Side-chain changes in a minibinder against a putative Se/S carrier protein

A binder at this site had to cover hydrophobic side chains and exposed backbone while accommodating the polar and charged groups around them. The target was a putative Se/S carrier protein-like domain-containing protein from Tissierellia, and the binder had 89 residues. All structures and binding outcomes here were predicted, not measured.

Target sequence: MIKEEFCVAVFNSTNHAIQGERILKDRNIKIKVIPTPREITASCGLSIRFDKNFLEEVLSCIQSTSLNIKGIYEIMRENGKRIVSKVY

Starting binder: GSEEKLKEEFDELFEKVKDFFEKHVPGLEEELEDFKDELKEYLDLREQFKYFRIYAMGLFEEYAEEKENPNYEEIKKELEKIFDEYINQ

Each round changed the parent sequence, meaning the best binder up to that point.

Round 1 introduced Y42L/L59Y/E62D. Binder loop residue Y42 had rested on target S13, T14 and N15, while in helix 3, L59 touched target P35 and E62 paired with target R82. The combination was expected to reduce affinity sharply. The binder shifted, L42 kept only T14, and Y59 and D62 merely grazed P35. The shorter aspartate may have been unable to reach R82.

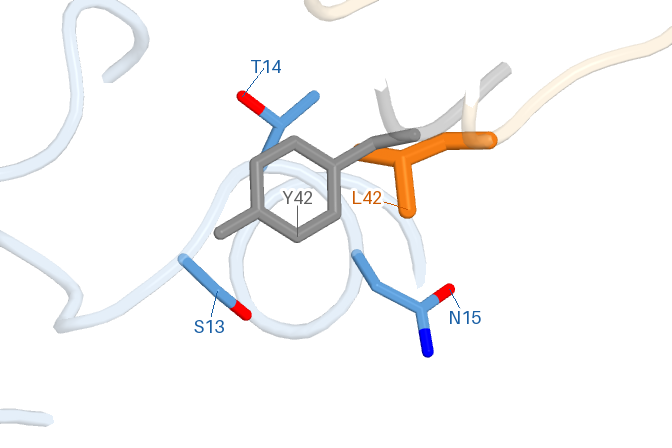
Y42L beside target S13, T14 and N15, with the old side chain gray, the new one orange and target residues blue. Here and below, any dashes link polar atoms that lie close in one sampled model; the description keeps to bonds found in a majority of the models.

Round 2 made Y42L alone, removing the same ring from target S13, T14 and N15. This was expected to enhance affinity, and the variant became the parent sequence. L42 lay against target T14 and I18, replacing binder L43 there, and binder E41 gained hydrogen bonds to the backbone of target T14 and N15. Leucine probably fitted this helical surface better, which implicated its companions in round 1.

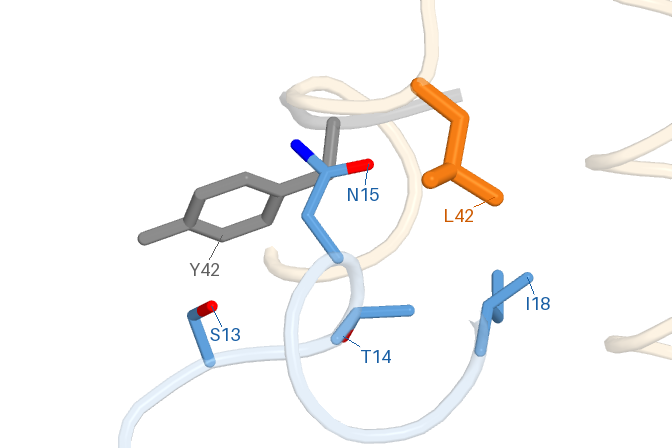
Y42L beside target S13, T14, N15 and I18.

Round 3 combined E38W/L39R/L59K. In helix 2, E38 had hydrogen-bonded to target T14 and the G45 backbone and touched C44, whereas L39 had no stable partner; L59 met target P35. A large loss of affinity was expected. W38 covered target T14, G45 and L46, apparently displacing binder F35 from the latter two. R39 found no partner, and K59 stayed on P35.

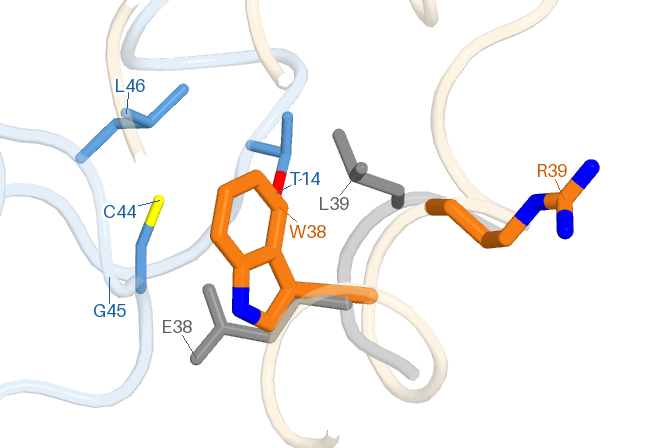
E38W and L39R with target T14, C44, G45 and L46.

Round 4 tested E41K, replacing the helix 2 glutamate bonded to target T14 and N15. Affinity was expected to stay about level, and the change was not kept. K41 only brushed N15, suggesting that those hydrogen bonds offered little net gain over bonds to water.

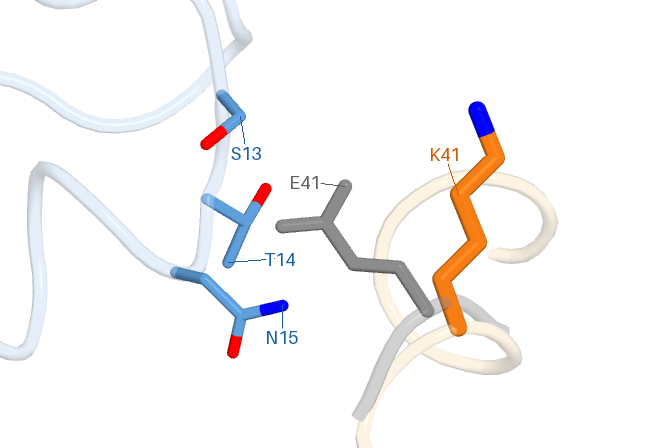
E41K near target S13, T14 and N15.

In round 5, F35W/L39H/E41K altered helix 2, where F35 had covered target G45 and L46, L39 lacked a partner, and E41 engaged target T14 and N15. The set was expected to hurt badly. The binder could not be placed reliably, so its new contacts were unknown. Since E41K alone was tolerated, suspicion fell on the bulky tryptophan or the histidine.

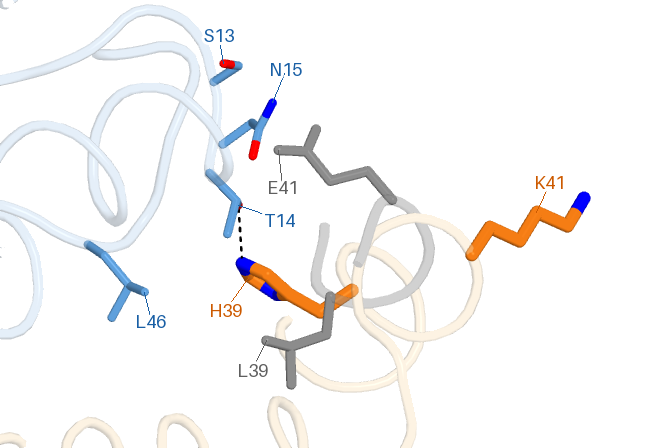
E41K and L39H with target S13, T14, N15 and L46.

Round 6 brought L28Q/E41D/G58W. Loop residue L28 had skimmed target R38, E41 bonded to target T14 and N15, and G58 in helix 3 scarcely reached target P35. Affinity was expected to fall steeply. Q28 hydrogen-bonded to R38, D41 grazed N15, and W58 met target I34 and P35. However, binder Y55 left target G45 and L46, and binder L59 left P35, so the added bulk may have disrupted existing packing.

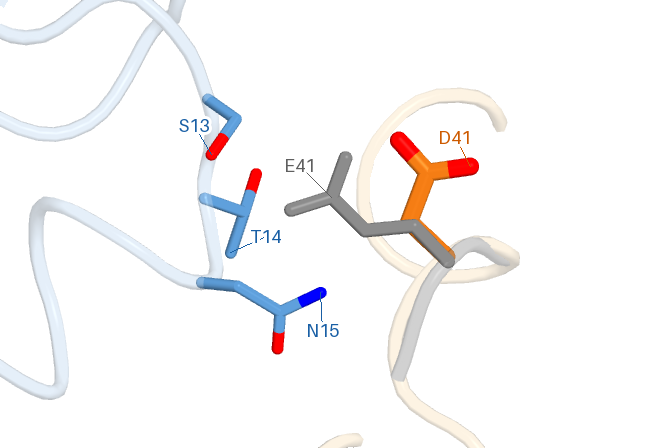
E41D near target S13, T14 and N15.

Round 7 applied E38Y/E62K/E66L. E38 had engaged target T14, C44 and G45, E62 formed salt bridges with target R77 and R82, and loop residue E66 had no lasting contact. These changes were expected to reduce affinity greatly. Y38 touched C44 and bonded to T14 through its own backbone, while L66 remained unengaged. K62 sat near target R38, plausibly replacing attraction with repulsion.

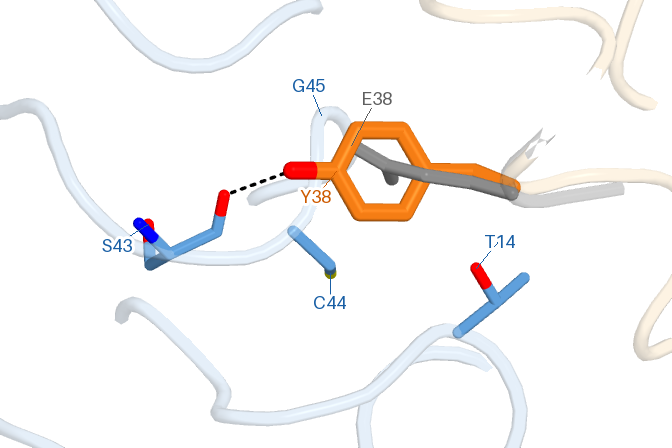
E38Y with target T14, S43, C44 and G45.

Round 8 made E8R at a helix 1 position outside the interface. It was expected neither to help nor to hurt, and was left behind. R8 also made no stable contact, which probably explained why the charge reversal was tolerated.

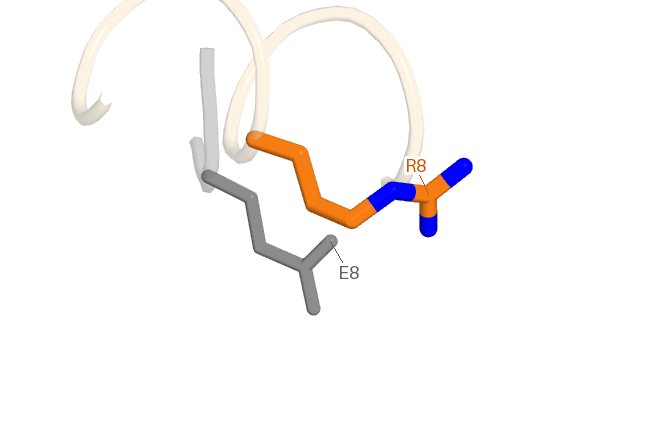
E8R, with no target residue near enough to draw.

Round 9 isolated L59K, at the leucine resting on target P35. The change was expected to hurt. K59 still touched P35, but the binder shifted, gaining a salt bridge from its K50 to target E21 and losing one from its E31 to target R38. A charged side chain may have suited the nonpolar proline ring less well.

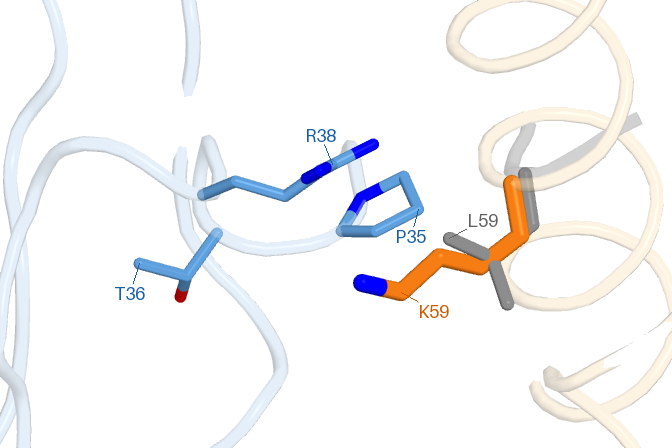
L59K beside target P35, T36 and R38.

Round 10 introduced E31K/Y51K/E62L. E31 in helix 2 had paired with target R38, and E62 with target R77 and R82; Y51 in helix 3 lay on target I18 and L46 and hydrogen-bonded to E21. Much weaker binding was expected. K51 retained I18 and L46 and paired with E21, but K31 and L62 had no lasting partners. Losing the arginine salt bridges probably outweighed the new one.

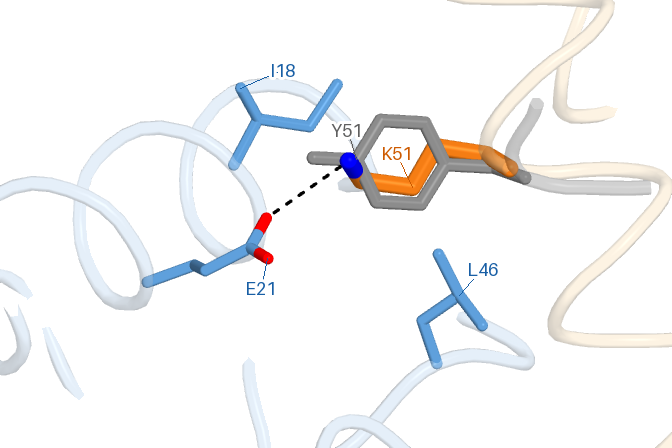
Y51K with target I18, E21 and L46.

In round 11, Y55F removed the hydroxyl from a helix 3 ring covering target P35, G45 and L46. No appreciable effect on affinity was expected, and tyrosine was retained. F55 made the same contacts, suggesting that the ring did the work.

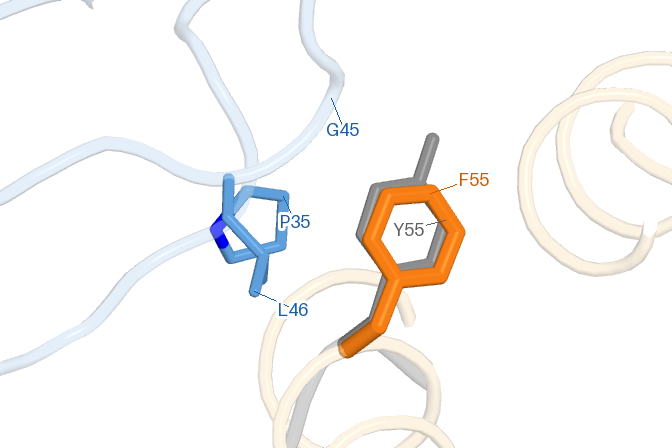
Y55F against target P35, G45 and L46.

Round 12 combined F35L/L59M/Y63M. F35 had touched target G45 and L46, L59 met target P35, and Y63 in helix 3 lay against target R38 and hydrogen-bonded to it. Together they were expected to reduce affinity. L35 kept only L46, M59 held P35, and M63 hardly reached R38. Binder E38 also lost target C44 and G45, so a looser hold on the target's loop was a possible cause.

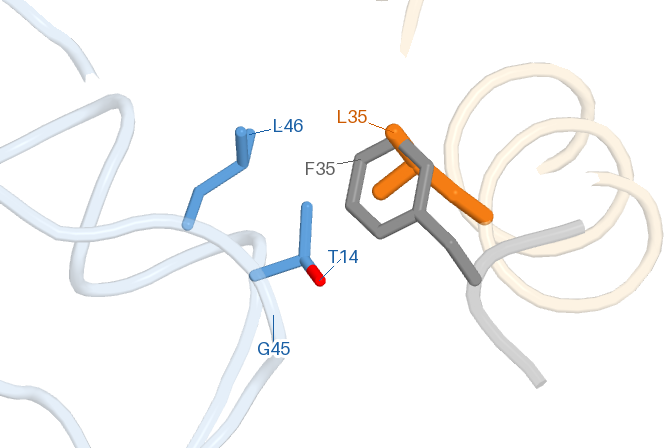
F35L with target T14, G45 and L46.

Round 13 tested E41R at the glutamate bonded to target T14 and N15. Lower affinity was expected. R41 had no stable partner, and binder L42 lost target T14 and I18. Because lysine was tolerated here, disturbed packing next door seemed a likelier cause than positive charge.

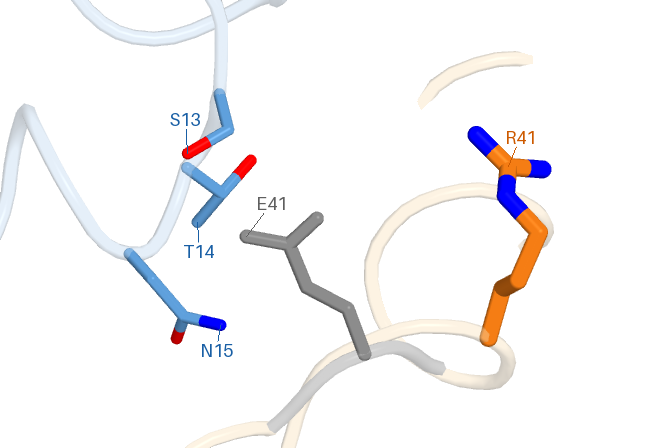
E41R near target S13, T14 and N15.

Round 14 applied F35S/G58L/Y63Q. F35 had covered target G45 and L46, G58 skimmed target P35, and Y63 held target R38. The combination was expected to hurt severely. No dependable binding arrangement emerged, so contacts could not explain the result.

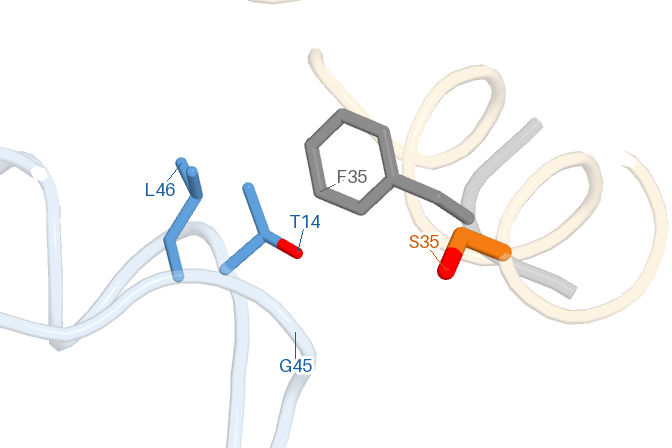
F35S, laid onto the parent sequence's pose, with target T14, G45 and L46.

Round 15 brought E38Y/E61V/E62Q. E38 had engaged target T14, C44 and G45, E61 in helix 3 brushed target K32, and E62 paired with target R77 and R82. This set was expected to reduce affinity. Y38 lay on target S43 and C44 and bonded to the S43 backbone, V61 had no partner, and Q62 grazed target P35. The lost salt bridges may again have contributed.

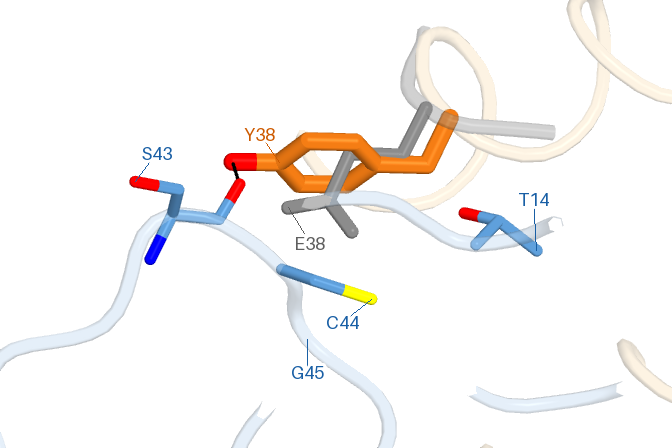
E38Y with target T14, S43, C44 and G45.

Round 16 introduced F35I/E41K/I75L. F35 had covered target G45 and L46, E41 bonded to target T14 and N15, and I75 in helix 4 lay outside the interface. The combination was expected to enhance affinity and became the parent sequence. I35 kept G45, neither K41 nor L75 had a stable partner, and binder E61 gained a salt bridge with target K32. That pairing may have helped, but no single change could be credited.

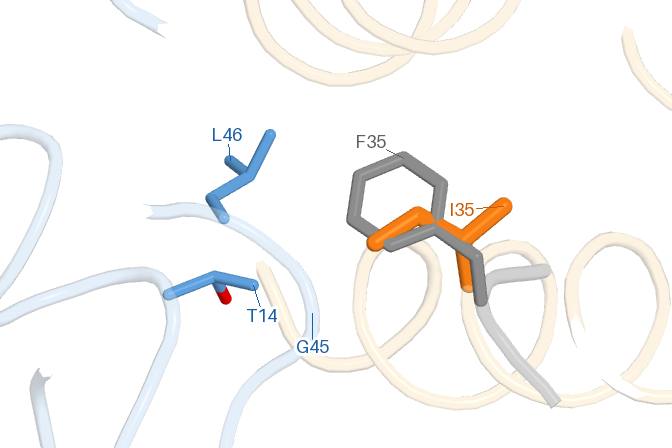
F35I with target T14, G45 and L46.

Round 17 made I54V, shortening a helix 3 side chain on target V33. Affinity was expected to be essentially unchanged, and isoleucine stayed. V54 still reached V33, so the extra carbon appeared dispensable.

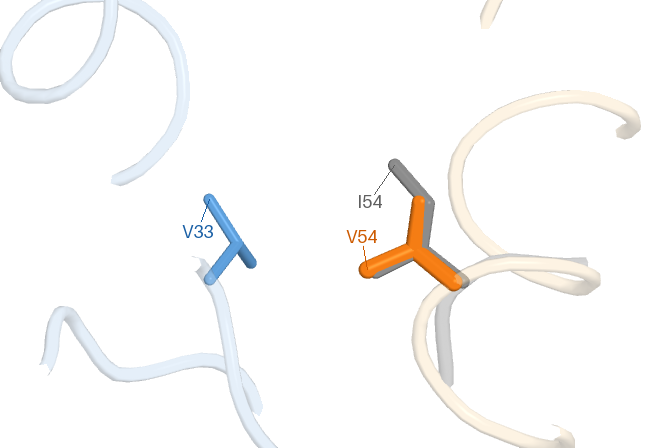
I54V against target V33.

The best design came from round 16 and carried F35I/E41K/Y42L/I75L. Its interface was confidently modelled, and it was expected to bind far better than the starting binder.

Final binder: GSEEKLKEEFDELFEKVKDFFEKHVPGLEEELEDIKDELKKLLDLREQFKYFRIYAMGLFEEYAEEKENPNYEELKKELEKIFDEYINQ

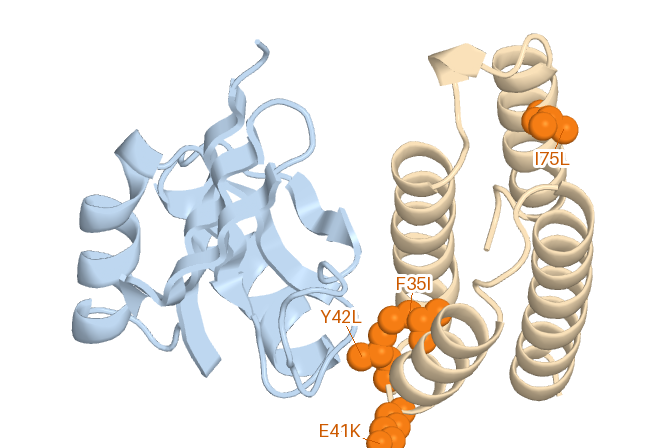
The final complex, with the target pale blue, the binder pale orange and side chains that differ from the start as orange spheres.

Overall, the predictions favored a hydrophobic center with polar edges. Leucine was preferred to tyrosine at binder position 42, against target T14, N15 and I18. Binder Y51 covered target I18 and L46 while bonding to E21, and either tyrosine or phenylalanine at 55 covered target P35, G45 and L46. Branched aliphatic residues served at binder positions 35, 54 and 59, facing target G45, V33 and P35, respectively.

Around this center, binder E31, E47, E61 and E62 paired with target R38, R22, K32 and R82, respectively, while binder Y63 bonded to target R38 and binder E38 to the target G45 backbone. The predictions disfavored lysine at binder position 59 and arginine at 41. On the weaker evidence of combined changes, they also argued against removing the acids at 31 and 62, replacing Y63, placing aromatics at 38, adding bulk at 58, or using tryptophan or serine at 35.